# Mutational analysis of a minibinder against an Ericales pectinesterase

The site on this Ericales pectinesterase posed a mixed chemical problem. Its strands presented backbone groups needing hydrogen-bond partners, amid both nonpolar and charged side chains. A 92-residue minibinder was mutated against it, and each variant was compared with the parent sequence, the best design up to that point. All structures, gains, losses and neutral effects were computed rather than measured.

Target: MQSTITYNATVAQDRSGNYTSINDAIAAAPENSKSRYYIHAMMLPTTIITGNKSNAEGFKTYDTATMFVGGPGFIAVSLTIENSAPQPNSRQAVALNSIADRSAFYKCVFLGYQDTLYADHNRQFYKECDIYGSVDFIFGSAKAMFQDCNIYARRFPLRM

Starting binder: MVKVRVELDENGNPLIVINVGMAFIPVSSESDDDEMIVYLLVNTDGDEKAYVVEVEMDDKNATWYLYDEDGNELFSKTFPLDEDFSETVPLP

Backbone model:
Amino acid sequence: MQSTITYNATVAQDRSGNYTSINDAIAAAPENSKSRYYIHAMMLPTTIITGNKSNAEGFKTYDTATMFVGGPGFIAVSLTIENSAPQPNSRQAVALNSIADRSAFYKCVFLGYQDTLYADHNRQFYKECDIYGSVDFIFGSAKAMFQDCNIYARRFPLRM
Amino acid sequence: MVKVRVELDENGNPLIVINVGMAFIPVSSESDDDEMIVYLLVNTDGDEKAYVVEVEMDDKNATWYLYDEDGNELFSKTFPLDEDFSETVPLP
């Protein structure tokens, strides 16, 4: 699948792609499309989208997400999405929240501790992804299918 | 197929690794100083099964257990913390 994909948007921080921000590429995705919308974060193996919003700061769980995806048919390839809120004191701190029907994530990495992957609603597909967490870190009401994924359950960092 | 293993990370903490061939898996876990527990709800092709993976540690050893939803032990093994260990168990 990888070598035959024609991407609708390419994200590269060096401006070699269509966008320099993943959120701008997501915002460009068609709403209610029957077609899949392919986003590829080009280049550096270190393309990391990071945020640090958390429940301890007063945000509700869904508002802590580093990345929110709502557009049907959204596809991401080779992204690392992280919530870096310091734990365990931050509590809920989401890396990805998706409600996108028929969404797919390929060779993505999801980094977090509590509530890392919020598969919130609708049909979602995760292939060859790595998902890290500690507490309730794959959750939600989505019909989410995981194929060839590694899920890493890990302890919170030491309290200081 | 879903497979589980336990290994140590670089800090000597347990890392429970779940390899998923094809499944729906909500994952919940909890931990304290001496124990880590992961709750798995595995759904493959409409067949839903629950499992528990538990790791208990003291100064010298880690012991991990795999239980089915009725609490039956499916697997257990104790590993010395001063040795590399890994053992992969497919979930039934």

Below, residues numbered above 100 belong to the target and all others to the binder.

## 1. Positions 14 and 31

The first variant carried tyrosine in place of Pro14 and glycine in place of Ser31. The proline had rested against target Arg155, which the serine only grazed. Predicted affinity was far lower, and no reliable complex emerged. Both mutations may have loosened the binder's strands by freeing the backbone.

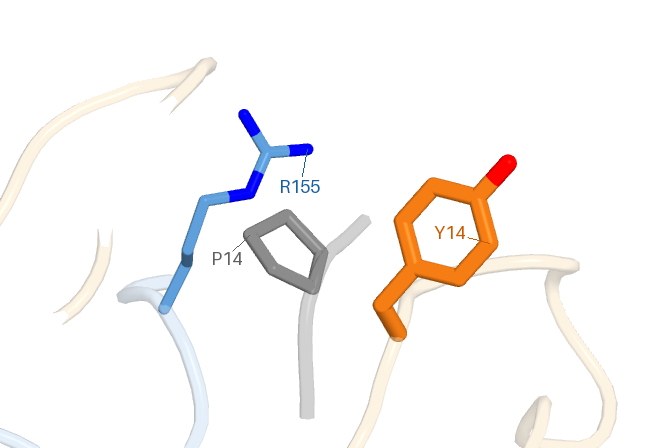
Tyrosine (orange) in place of Pro14 (gray), with target Arg155 (blue). In every panel, a dashed line is a polar contact in that particular model; a bond that most other predictions lack is treated as absent in the text.

## 2. Positions 19 and 28

Alanine in place of Asn19 accompanied asparagine in place of Ser28. The original residues had hydrogen-bonded to target Asn150 and Asp136, respectively. This variant scored far below the parent sequence and could not be placed with confidence. Disruption of either polar contact might have been responsible.

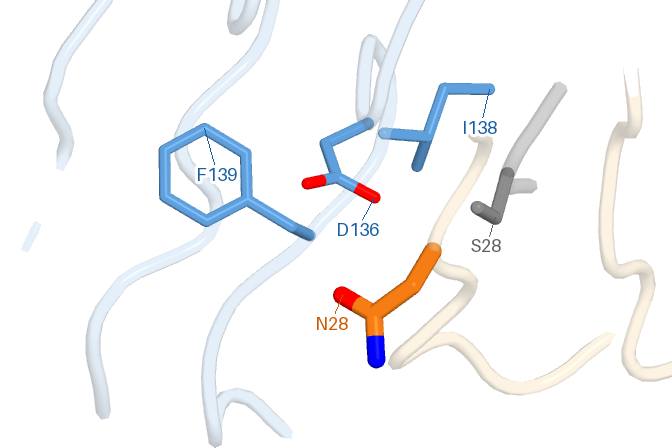
Asparagine in place of Ser28, with target Asp136, Ile138 and Phe139.

## 3. Position 30

Phenylalanine was introduced in place of Glu30, which had brushed target Ser134. The mutation was predicted to be beneficial and was carried forward. Phe30 touched Ser134 just as lightly, while target Arg155 exchanged contact with Pro14 for Met57. These contacts did not readily explain the gain.

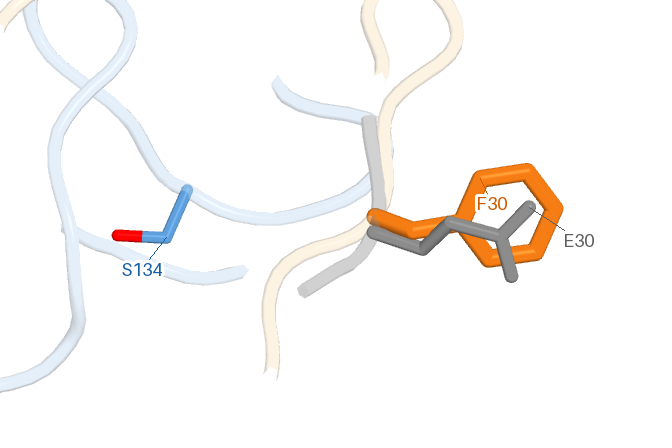
Phenylalanine in place of Glu30, with target Ser134.

## 4. Positions 22 and 76

This variant had alanine in place of Met22, which had lain against target Met145 and Gln147, and arginine in place of Ser76, which had no persistent target contact. Predicted affinity was essentially unchanged, and neither mutation was kept. Ala22 only skimmed the surface and Arg76 stayed unengaged, suggesting that the methionine's packing was dispensable.

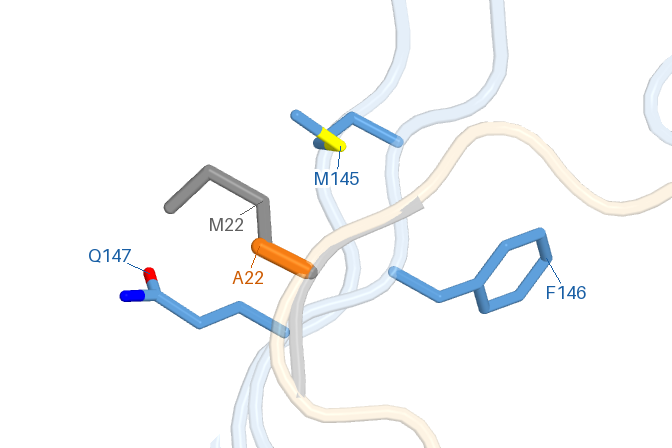
Alanine in place of Met22, with target Met145, Phe146 and Gln147.

## 5. Position 15

Glutamate was tested in place of Leu15, which had contacted target Tyr152 and Arg154. The variant underperformed in silico. Glu15 retained Arg154 but lost Tyr152, while Asn13 parted from Arg155 and Ile18 stopped packing against Ile151. In this background, any attraction to the arginine apparently failed to offset those losses.

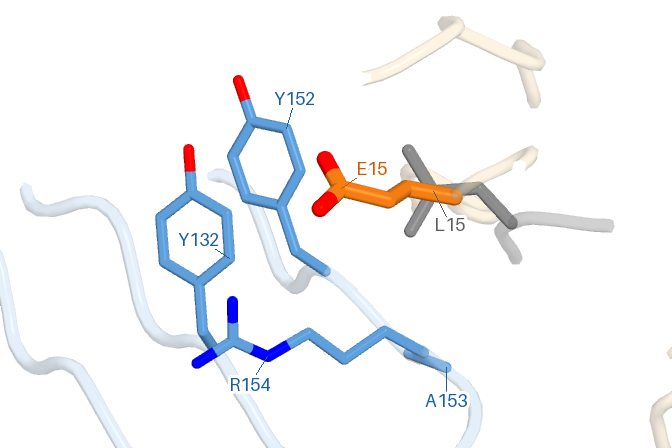
Glutamate in place of Leu15, with target Tyr152 and Arg154.

## 6. Positions 23 and 29

Lysine in place of Ala23 was paired with tyrosine in place of Ser29. Ala23 had formed a backbone hydrogen bond with target Phe146, and Ser29 had bonded to the backbone of Ser134 and Asp136. The pair was predicted to be strongly deleterious, leaving the binding mode uncertain. Larger side chains may not have fitted so near the target backbone.

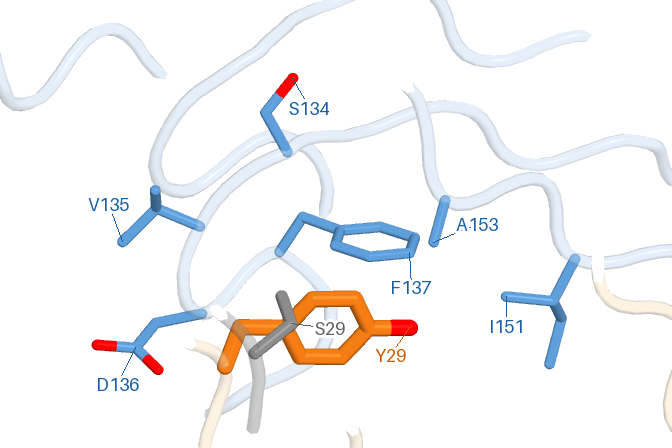
Tyrosine in place of Ser29, overlaid on the earlier design's pose, with target Ser134, Val135 and Asp136.

## 7. Positions 23 and 25

Next came arginine in place of Ala23, the backbone partner of target Phe146, and lysine in place of Ile25, which had lightly touched Ile138, Ala144 and Phe146. Predicted affinity was much lower. No dependable pose was obtained, possibly because long, charged side chains are costly to bury against this largely nonpolar patch.

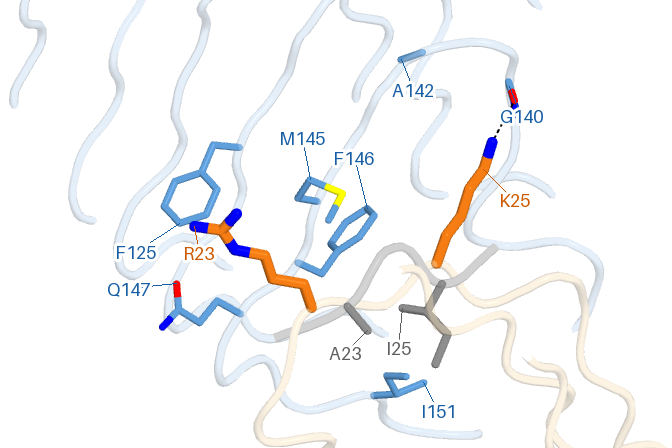
Arginine in place of Ala23 and lysine in place of Ile25, with target Met145, Phe146 and Ile151.

## 8. Positions 16 and 21

Phenylalanine in place of Ile16 was combined with tryptophan in place of Gly21. These positions had made backbone hydrogen bonds with target Ala153 and Asp148, respectively. The variant greatly underperformed in silico and lacked a well-defined pose. Either ring could have obstructed strand pairing, or the loop may have needed glycine's flexibility.

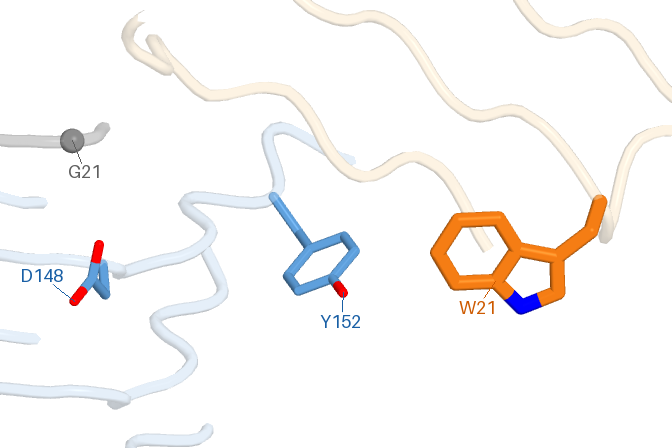
Tryptophan in place of Gly21, overlaid on the earlier design's pose, with target Asp148 and Tyr152.

## 9. Positions 15 and 26

Glutamate in place of Leu15 returned, now with glutamate in place of Pro26. The leucine had lain against target Tyr152 and Arg154, and the proline had grazed Ile138. This variant scored far above the parent sequence and replaced it.

Glu15 again kept only Arg154, and Glu26 merely brushed Ile138 and Gly140. However, Ile25 gained packing against Ile151, and Val27 gained a backbone hydrogen bond with Phe137. Since Glu15 alone had been unfavorable, the difference pointed to position 26. Proline lacks an amide hydrogen and distorts strands, so its removal probably let its neighbors align better with the target.

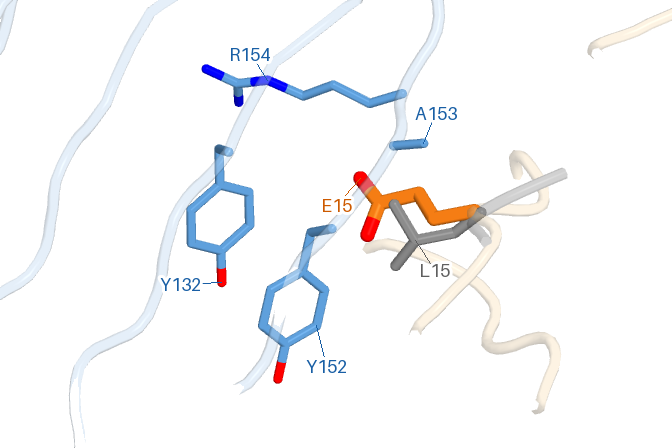
Glutamate in place of Leu15, with target Tyr132, Tyr152 and Arg154.

## 10. Positions 20 and 35

Leucine in place of Val20 was tested with arginine in place of Glu35. Val20 had paired with the backbone of target Asp148 and Cys149, and Glu35 had just reached Arg155. Predicted affinity was lower. Leu20 added packing against Phe146 and Ile151, but Val27 lost its backbone bonds to Phe137 and Ile138, and Arg35 made no lasting contact. Extra bulk may have shifted the strands, or Arg155 may have repelled the new arginine.

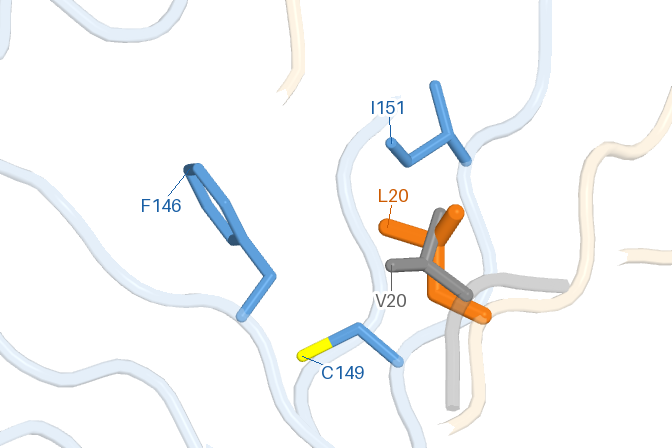
Leucine in place of Val20, with target Phe146, Cys149 and Ile151.

## 11. Positions 25 and 36

This variant had leucine in place of Ile25, which had nestled against target Ile138, Phe146 and Ile151, and glutamate in place of Met36, which had spanned Ala153 to Arg155. It scored below the parent sequence. Leu25 retained only Phe146 and Glu36 only Ala153, so reduced packing at either position was a plausible cause.

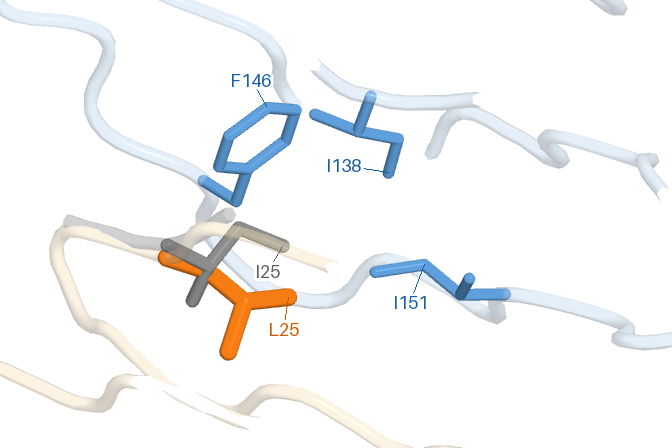
Leucine in place of Ile25, with target Ile138, Phe146 and Ile151.

## 12. Position 19

Glutamine was introduced in place of Asn19, which had hydrogen-bonded to target Asn150 and the Cys149 backbone. The mutation was predicted to be strongly deleterious, and the complex could not be modelled reliably. The extra methylene probably moved the amide out of register with its partners.

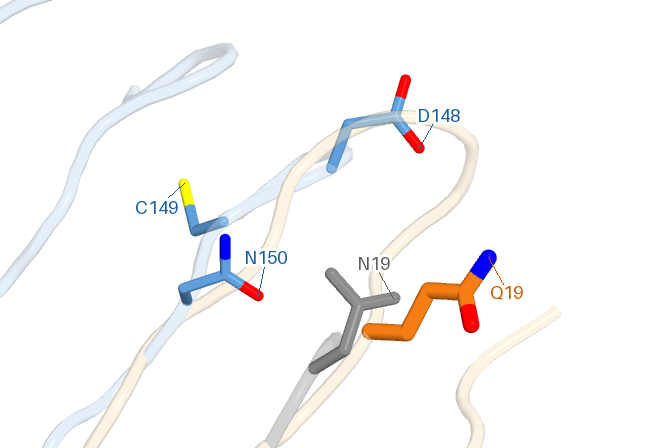
Glutamine in place of Asn19, overlaid on the earlier design's pose, with target Asp148, Cys149 and Asn150.

## 13. Positions 15 and 30

Arginine in place of Glu15, which had contacted target Arg154, accompanied methionine in place of Phe30, which had brushed Ser134. The variant scored about level with the parent sequence and was not adopted. Arg15 lay against Tyr152, Met30 stayed peripheral, and Ile18 and Val20 gained packing. Tolerance of the charge reversal argued against an essential salt bridge at position 15.

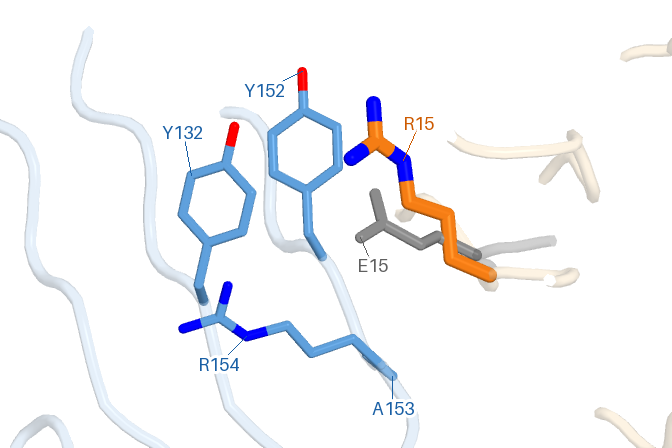
Arginine in place of Glu15, with target Tyr152 and Arg154.

## 14. Positions 15 and 57

Leucine was restored in place of Glu15, beside target Arg154, with glycine in place of Met57, which then had no stable target contact. The pair was predicted to be neutral and was not kept. Leu15 contacted both Tyr152 and Arg154, while Gly57 remained unengaged. This supported the inference that Glu15 had contributed little to variant 9.

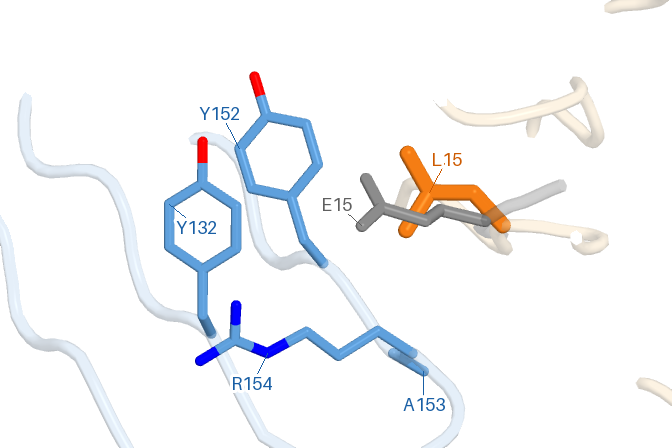
Leucine in place of Glu15, with target Tyr152 and Arg154.

## 15. Positions 18 and 23

Phenylalanine in place of Ile18 was combined with methionine in place of Ala23, the respective backbone partners of target Ile151 and Phe146. Predicted affinity was far lower. Both pairings survived, but Val27 lost its backbone bonds to Phe137 and Ile138. Added bulk at either position may have pried that segment away.

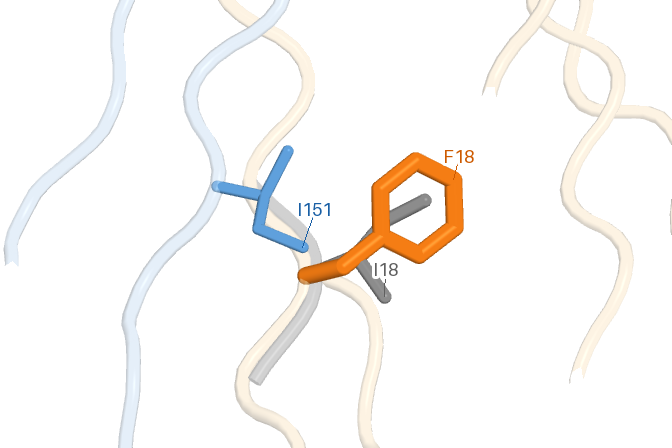
Phenylalanine in place of Ile18, with target Ile151.

## 16. Positions 22 and 54

Alanine in place of Met22 reappeared, alongside lysine in place of Glu54. Met22 had rested on target Met145 and Gln147, whereas Glu54 had no consistent target contact. The variant outperformed the parent sequence in silico, and both mutations were carried forward.

Ala22 touched the target only lightly and Lys54 formed no lasting contact, but packing returned between Asn13 and Arg155, Glu15 and Tyr152, and Ile18 and Ile151. Ala22 had been part of a neutral pair earlier, so Lys54 may have helped, perhaps by easing repulsion within the acidic binder. Neither mutation was tested alone.

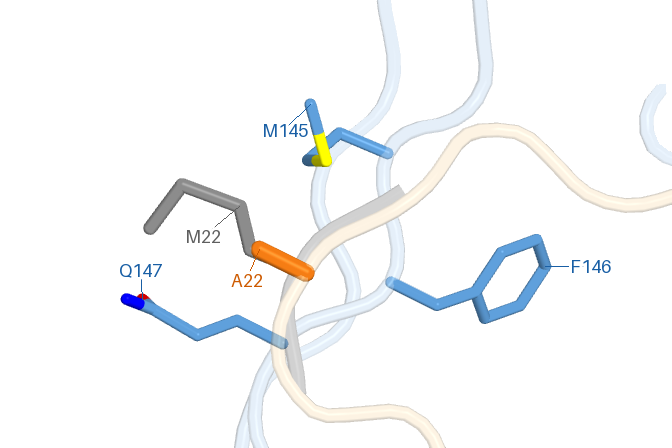
Alanine in place of Met22, with target Met145, Phe146 and Gln147.

## 17. Positions 21 and 89

Aspartate in place of Gly21, the backbone partner of target Asp148, came with isoleucine in place of Val89, which did not steadily engage the target. The variant scored below the parent sequence. Asp21 kept the backbone bond but brought its negative charge close to Asp148, Val20 lost Ile151, and Ile89 stayed unengaged. Charge repulsion or lost loop flexibility was the likely cause.

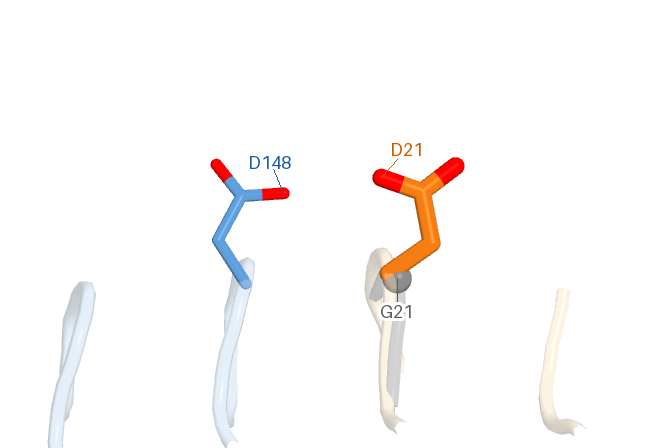
Aspartate in place of Gly21, with target Asp148.

## Final design and preferences of the site

Variant 16 was the best overall, with a confidently modelled interface and far higher predicted affinity than the starting binder. It carried glutamate in place of both Leu15 and Pro26, alanine in place of Met22, phenylalanine in place of Glu30 and lysine in place of Glu54.

Final binder: MVKVRVELDENGNPEIVINVGAAFIEVSSFSDDDEMIVYLLVNTDGDEKAYVVKVEMDDKNATWYLYDEDGNELFSKTFPLDEDFSETVPLP

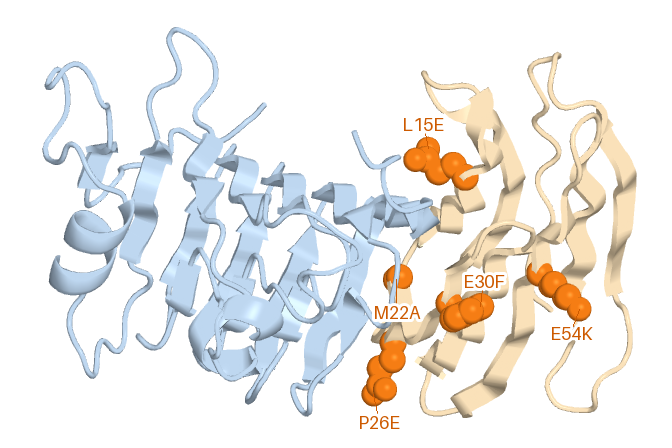
The final complex, with the target pale blue, the binder pale orange and side chains that differ from the start as orange spheres.

The predictions favored backbone pairing with the target through binder positions 16, 18, 20, 21, 23 and 27. Beta-branched, nonpolar side chains at 18, 20, 25 and 27 covered target Phe137, Ile138, Phe146 and Ile151, while Met36 lay along Arg154 and Arg155. Asparagine was preferred at 19, and paired mutations suggested keeping glycine at 21, alanine at 23 and serine at 28 and 29. Positions 15 and 22 were more tolerant, depending on background. The features that appeared best avoided were proline at 26, added bulk where the backbones met, charge against the nonpolar patch and an acidic side chain beside target Asp148.